# Editing a minibinder against a Panagrolaimus BTB domain-containing protein

The target is a BTB domain-containing protein from Panagrolaimus.

Target sequence: MDESPVFSGMFESGMKETIENKMIIPDFSFKIVDAVMKLFYNCVVAQTFNLEDLLLLYQFADKYQMTRIMDLLENYFIKKISPSNIVQLEKFSTDFYAKKLHQSCIDFLIKCSEQHTPILGAESLDKDLVFEMFMSTLRSNGNPHA

Starting binder: MKSLWEIILEIADRRAKAAGKDKEALIEEFSKMSDDEQVQTIVSGILNILFSEEPEVKEFFRRQ

Backbone model:
């Protein structure tokens, strides 16, 4: 899969709306170049990229202001939130200021708490975060009316 | 000055034109993909361009 015909055609075709529904906007840091180079060196043939690879790519996209890729990845991560990765994704969202992902992680954690869904690595959640989520469940549960 | 994303898009456009790809067929194929497949396709394309010997990519990183 050295050159995806679908990828190239999308950008020439003017299917902006399809891409834009999955991609938008900005900002970045340094860690990513080594990770991307390592992925390339270690991935000679068609390789499926796991969550950790995609998180590193998000950081690369952040560093080089590839904002459409950041938005695509953030939306993808939101769709992939699960009890097995929620702790990892929440920490990532905090460390790299992924606001939509962070809010979605909080919503997911509250839902898990309400439904008694076990999560992998719950002990590693930040204590201040756990406190605020707990207090959120005790407050007026988001009632928008009086 | 062109962003890395703009450089990637220009290279992708050049490659698609050189390959003579049918745009409607490519759009149709992508639209049928799952979210996982769409992400894998886009990520693979970006990484392929980034790690190619394209002069525009080399120049971008030289300036950084």
């Amino acid at each position: 899969m050295d050159e995806s015909p679908v990828f190239s055609g999308m950008f020439e075709s003017g299917m902006k709306e399809t891409i834009e529904n999955k991609m938008i906007i900005p900002d970045f840091s340094f860690k990513i170049v080594d990770a991307v180079m390592k992925l390339f060196y270690n991935c000679v043939v068609a390789q499926t990229f796991n969550l950790e690879d995609l998180l590193l790519l998000y950081q690369f996209a952040d560093k080089y202001q590839m904002t459409r890729i950041m938005d695509l990845l953030e939306n993808y991560f939101i769709k992939k939130i699960s009890p097995s990765n929620i702790v990892q994704l929440e920490k990532f969202s905090t460390d790299f200021y992924a606001k939509k992902l962070h809010q979605s992680c909080i919503d997911f954690l509250i839902k898990c708490s309400e439904q008694h869904t076990p999560i992998l690595g719950a002990e590693s959640l930040d204590k201040d975060l756990v406190f605020e989520m707990f207090m959120s469940t005790l407050r007026s549960n988001g009632n928008p009316h009086a | 000055m062109k962003s890395l994303w703009e450089i990637i898009l220009e290279i992708a456009d050049r490659r698609a034109k050189a390959a003579g790809k049918d745009k409607e067929a490519l759009i149709e194929e992508f639209s049928k993909m799952s979210d996982d497949e769409q992400v894998q396709t886009i990520v693979s394309g970006i990484l392929n361009i980034l790690f190619s010997e394209e002069p525009e990519v080399k120049e971008f990183f030289r300036r950084q």

Every structure and outcome described here is a computational prediction rather than a measurement.

## Step 1

Does binding survive the binder edits Leu4Glu, Asp13Ser and Glu29His intact?

No, it is predicted to weaken sharply. In the starting design, our baseline, Leu4 rests against the target's Phe60, Tyr64 and Met66, Glu29 touches target Val6, and Asp13 lies near the like-charged target Glu12. The variant cannot be placed reliably on the target. Putting a charge into Leu4's hydrophobic patch is a plausible cause, though the edits are not separated.

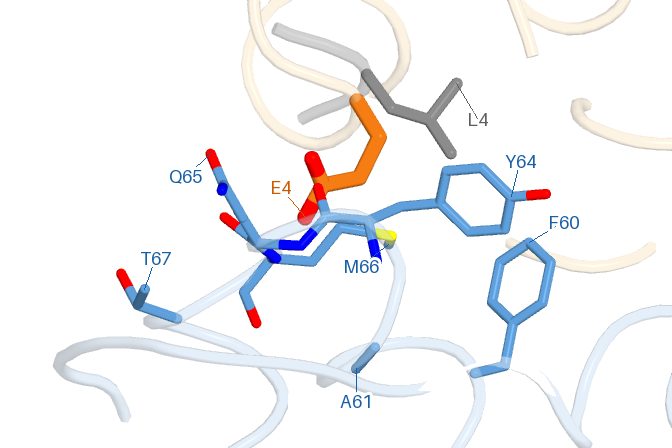
Leu4Glu on the baseline pose near target Phe60, Tyr64 and Met66, with the old side chain gray, the new one orange and target residues blue. Only one of the repeated predictions is pictured each time, with dashes for its possible hydrogen bonds; the text counts only contacts that most of the models share.

## Step 2

How does Leu50Asp change binding to the target?

It severely erodes predicted binding. Leu50, in the binder's third helix, lies against target Phe60, and with aspartate no dependable binding arrangement emerges. A short, charged side chain is probably costly to bury beside that aromatic ring. Leucine stays.

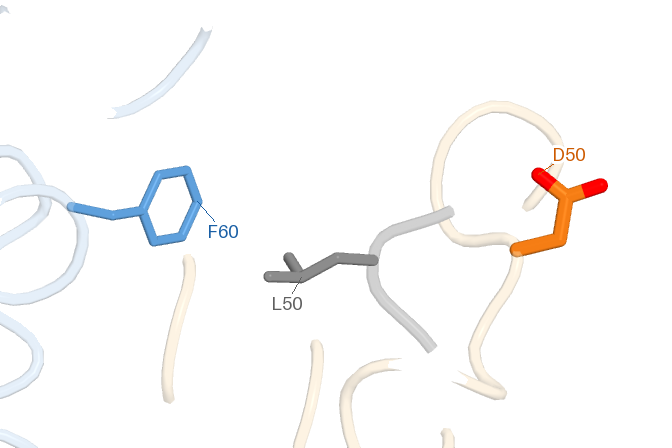
Leu50Asp on the baseline pose, beside target Phe60.

## Step 3

Is the effect of Ile42Tyr on affinity positive, negative or null?

Strongly negative, in the prediction. Ile42, also in the third helix, nestles against the target's Phe7 and Leu72, whereas the tyrosine variant finds no convincing fit. Its larger ring and polar hydroxyl may not suit this hydrophobic space. The baseline stands.

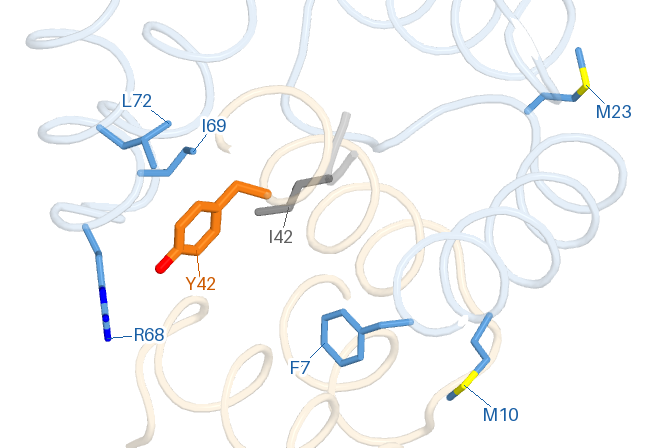
Ile42Tyr among target Phe7, Met10, Ile69 and Leu72.

## Step 4

Are Ile8Val, Lys17Phe and Phe30Leu together favourable or unfavourable for binding?

Unfavourable, as modelled, so they are dropped. Phe30, in the binder's second helix, contacts target Val6 and Met10; leucine holds neither, and the binder shifts. In the first helix, position 8 grazes target Met66 either way, while position 17 loses a faint contact with target Glu12. Losing the ring at 30 may matter, but it is not tested alone.

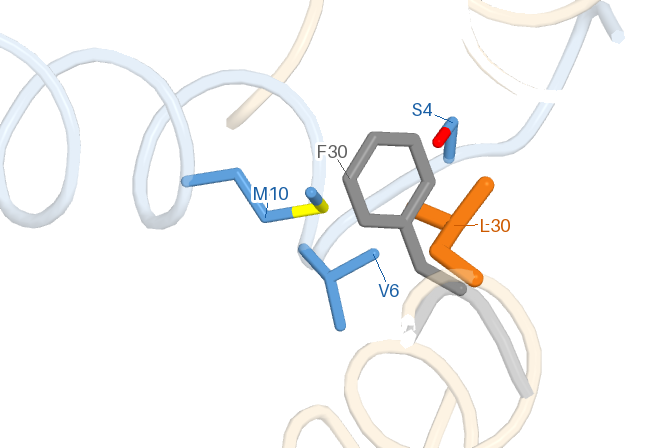
Phe30Leu near target Ser4, Val6 and Met10, with the baseline laid onto the new pose.

## Step 5

Does binding hold up under Lys17Asn, Lys21Gln and Gln64Leu?

No, it is expected to weaken, and the baseline stays. Leu64, at the binder's tip, leans on target Tyr64, which glutamine only brushes. However, binder position 21 leaves target Pro5, position 17 loses its light touch on target Glu12, and in the shifted pose binder Val43 parts from target Leu54. These losses seem to outweigh the gain.

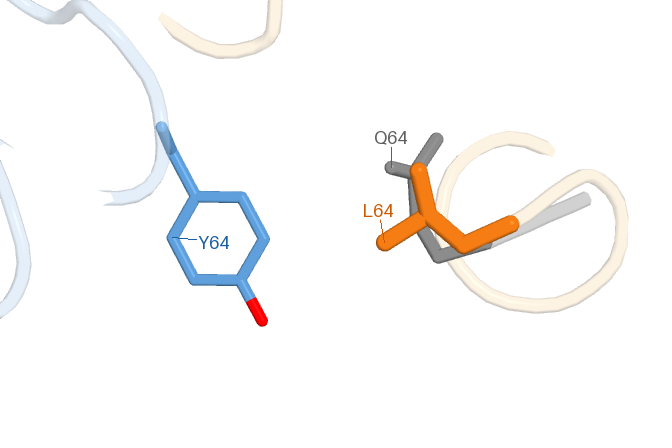
Gln64Leu beside target Tyr64, with the baseline laid onto the new pose.

## Step 6

What do Asp13Pro, Asn48Asp and Phe61Met do to binding?

They greatly erode it in the prediction, leaving no reliable pose, and are discarded. In the baseline, Asn48 hydrogen-bonds to the backbone of target Asp2, and Phe61 meets target Tyr64. Aspartate at 48 may be repelled by the target's acidic N-terminus, and methionine gives up an aromatic contact. Proline removes a like charge near target Glu12 but could break the first helix. Any of these could be responsible.

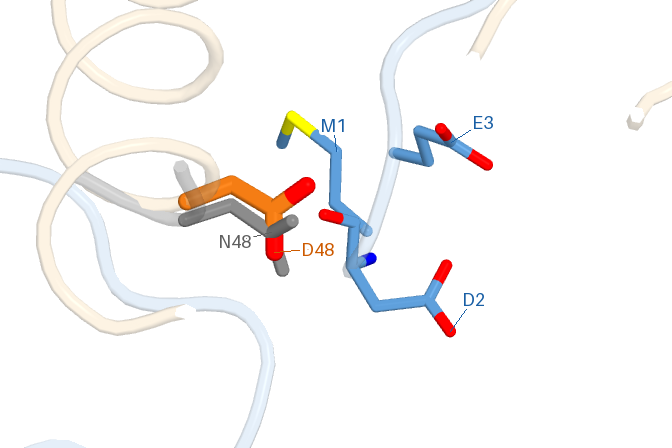
Asn48Asp on the baseline pose, near target Met1, Asp2 and Glu3.

## Step 7

Is the combined effect of Met33Gln, Gln38Ala and Ile49Leu positive, negative or null?

Negative, with a large predicted loss, so none is kept. Binder Met33, in a loop, contacts target Val6, while Gln38 and Ile49 in the third helix have no lasting target contact. The variant's placement is uncertain, and the contacts alone do not explain so large a drop.

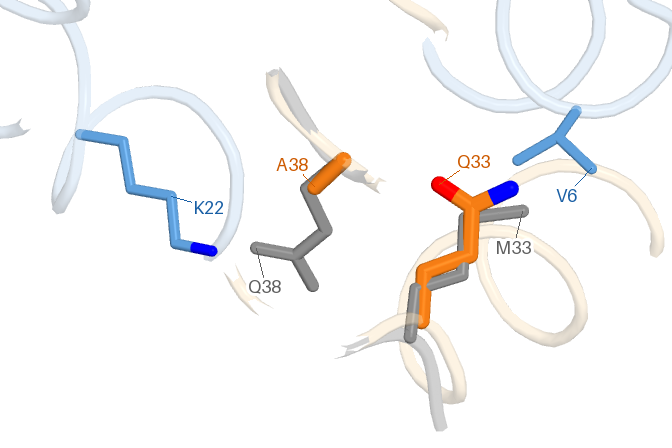
Met33Gln and Gln38Ala on the baseline pose, with target Val6 and Lys22.

## Step 8

Do Ile8Thr, Leu9Phe and Glu29Leu favour or disfavour binding?

They are computed to disfavour it heavily, and the baseline holds. Binder Leu9 sits against target Phe11, and Glu29 against target Val6; neither replacement keeps a stable contact. Position 8 still skims target Met66, but the binder adopts a different pose. A bulkier or more hydrophobic side chain does not guarantee better packing.

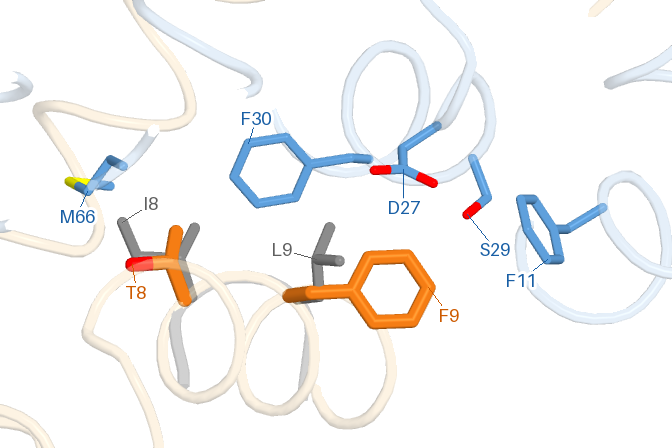
Leu9Phe and Ile8Thr with target Phe11, Phe30 and Met66, the baseline laid onto the new pose.

## Step 9

Does binding survive Trp5Glu intact?

Yes, and it is predicted to improve. Trp5, in the binder's first helix, lies against target Phe11, Met66, Arg68 and Ile69. Glutamate keeps the packing with Met66 and Arg68 and adds hydrogen bonds to the backbone of Arg68 and Ile69. The pose shifts, and binder Leu9 comes against target Arg68.

A carboxylate readily accepts hydrogen bonds from backbone NH groups, and a nearby arginine suits its charge, which probably more than repays the lost ring. This variant becomes the baseline.

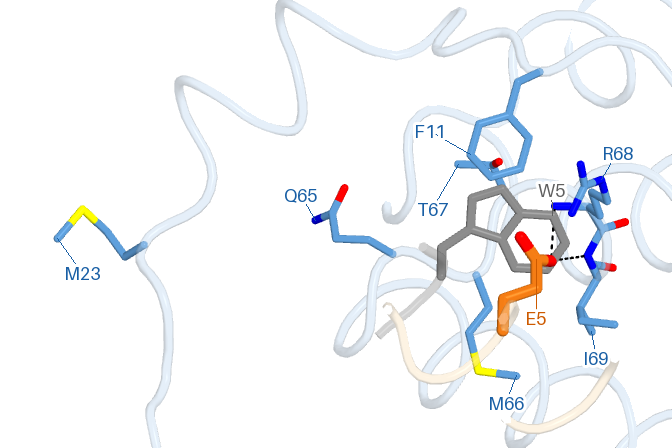
Trp5Glu with target Phe11, Met66, Arg68 and Ile69.

## Step 10

How do Val43Ala, Leu47Val and Lys58Val change binding?

They boost predicted binding, and all three join Glu5 in the baseline. In the third helix, Val43 reaches target Phe49, Leu54 and Leu57, and Leu47 reaches target Leu39 and Phe49. Their smaller replacements keep only Phe49, and position 58, in the fourth helix, has no regular target contact either way. The pose shifts, so trimming may let the helix settle better, but the contacts do not establish this and no single edit can take the credit.

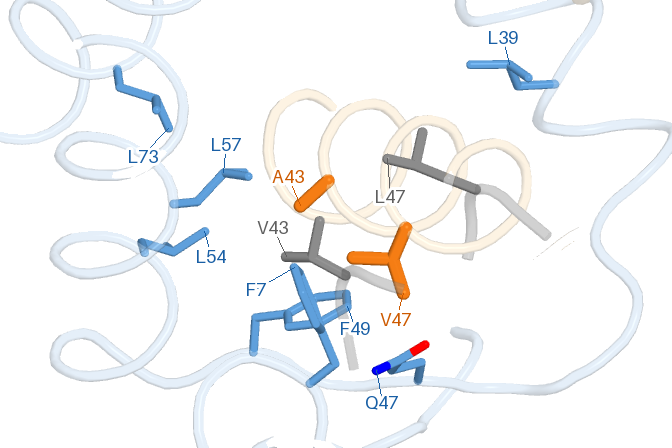
Leu47Val and Val43Ala near target Leu39, Phe49, Leu54 and Leu57.

## Step 11

Is the effect of Ala12Glu, Glu28Arg and Gln64Asn on affinity positive, negative or null?

Negative, as computed, so they are set aside. In the current baseline, Gln64 rests on target Tyr64; the shorter asparagine loses that contact and the binder shifts. Binder positions 12 and 28 hold no target contact before or after. Reduced reach at 64 could explain the decline, although the charge changes may contribute.

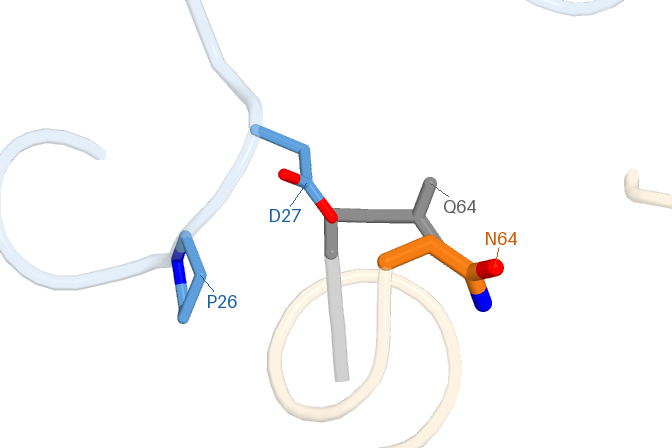
Gln64Asn with target Pro26 and Asp27, the baseline laid onto the new pose.

## Step 12

Is Leu9Gln favourable or unfavourable for binding?

Very unfavourable, by prediction. Binder Leu9 now only grazes target Arg68, yet the glutamine variant has no trustworthy pose. So faint a contact does not explain the result; perhaps leucine supports the binder's own fold. It is retained.

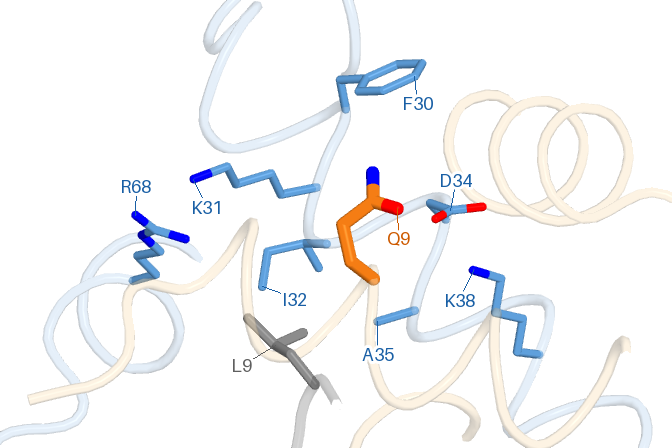
Leu9Gln on the baseline pose, with target residues including Phe30, Lys31 and Arg68.

## Step 13

Does binding come through Asp36Ile intact?

No, modelled binding weakens greatly. Asp36, early in the binder's third helix, hydrogen-bonds to target Tyr76 and forms a salt bridge with target Lys80. Isoleucine touches Tyr76 but can make neither polar interaction, and in the shifted pose binder Asp35 loses its packing against that tyrosine. Hydrophobic contact appears a poor substitute here, and aspartate stays.

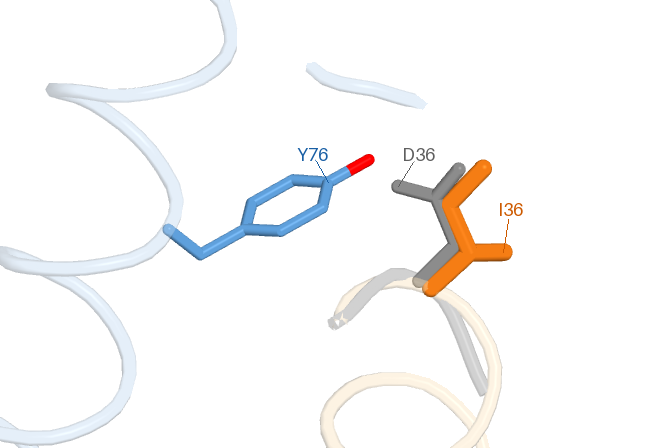
Asp36Ile beside target Tyr76, with the baseline laid onto the new pose.

## Step 14

What does Phe51Glu do to binding?

It sharply erodes predicted binding and is not kept. Binder Phe51 contacts target Val36, Met37 and Phe40 in the starting design, but has no consistent target partner in the current baseline. With glutamate, the binder takes a different pose in which that residue just brushes target Phe40. Lost contacts at 51 cannot explain this; the charge may disturb the binder's own packing.

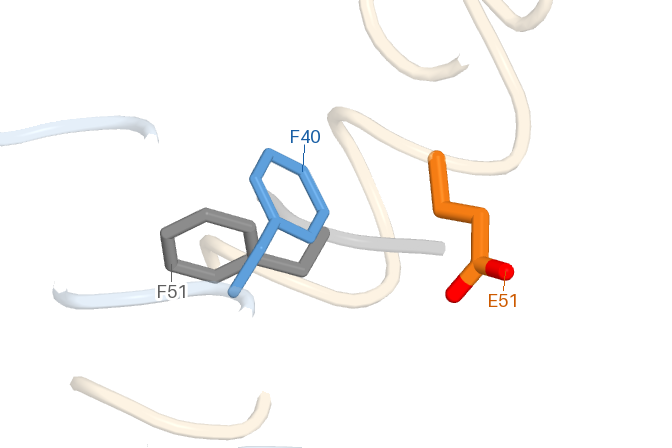
Phe51Glu near target Phe40, with the baseline laid onto the new pose.

## Step 15

Is the effect of Ile42Val on affinity positive, negative or null?

Roughly null, in the prediction, and the baseline keeps isoleucine. Valine preserves the contact with target Leu72 despite a shift in pose. Taken with Ile42Tyr, this suggests that the site accepts a compact, branched hydrophobic side chain but not a large ring with a polar tip.

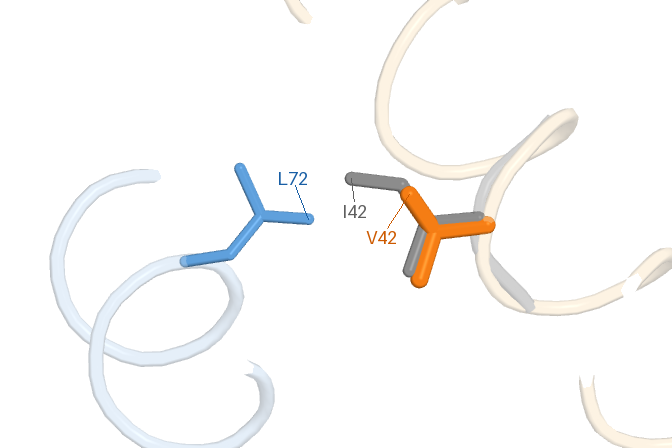
Ile42Val beside target Leu72, with the baseline laid onto the new pose.

## Step 16

Are Arg15Ser, Ser34Asn and Ala43Glu favourable or unfavourable for binding?

Strongly unfavourable, as modelled, and they are dropped. Binder Arg15 and Ser34 make no lasting target contact, whereas Ala43 lies against target Phe49. The variant cannot be positioned with confidence. A long, charged glutamate in a hydrophobic site that accommodates valine or alanine is the likeliest cause, though it is not isolated.

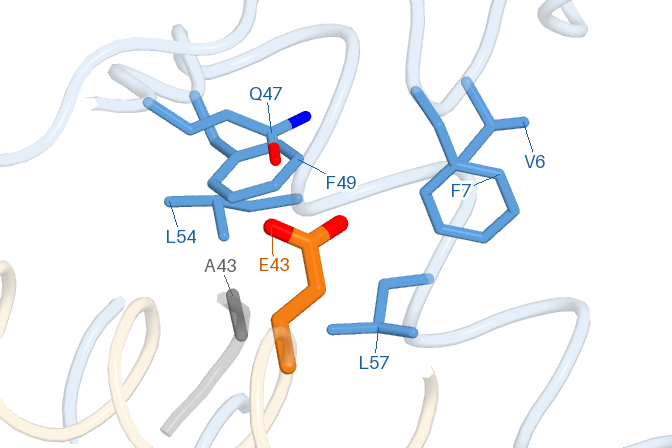
Ala43Glu on the baseline pose, among target Phe49, Leu54 and Leu57.

## Which design comes out best?

The best design carries Trp5Glu, Val43Ala, Leu47Val and Lys58Val. It is predicted to bind far better than the starting design, with a confidently modelled interface.

Final binder: MKSLEEIILEIADRRAKAAGKDKEALIEEFSKMSDDEQVQTIASGIVNILFSEEPEVVEFFRRQ

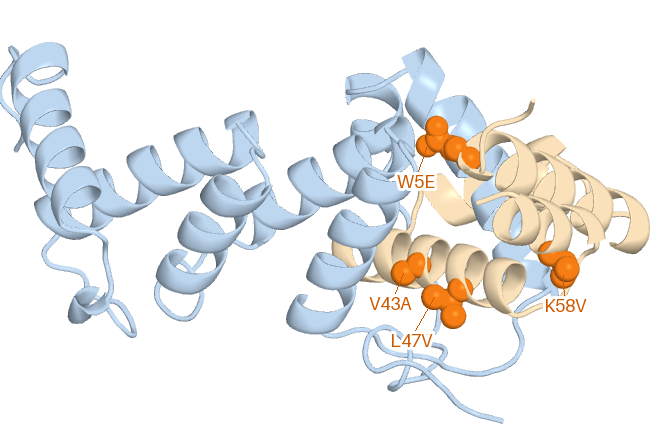
The final complex, with the target pale blue, the binder pale orange and side chains that differ from the start as orange spheres.

## What does this target want from a binder?

The predictions favour a hydrophobic face of small to medium side chains along the binder's third helix. Val39 meets target Leu54 and Tyr76, isoleucine or valine at 42 meets target Leu72, Ala43 and Val47 meet target Phe49, and Ile46 meets target Leu57 and Ile69. Binder Leu4, Leu50, Phe60, Phe61 and Gln64 cover the patch formed by the target's Phe60, Tyr64 and Met66.

Around this face, they favour polar groups with specific partners: Glu5 for the backbone of target Arg68 and Ile69, Gln40 for the backbone of target Phe49, Asp35 for target Lys79, and Asp36 for target Tyr76 and Lys80.

Predictions for single edits argue against acidic residues at binder positions 50 and 51, tyrosine at 42, isoleucine at 36 and glutamine at 9. Combined edits suggest, less firmly, avoiding glutamate at 4 and 43. They also favour keeping binder Leu9 and Phe51 hydrophobic, even though these make little direct contact with the target.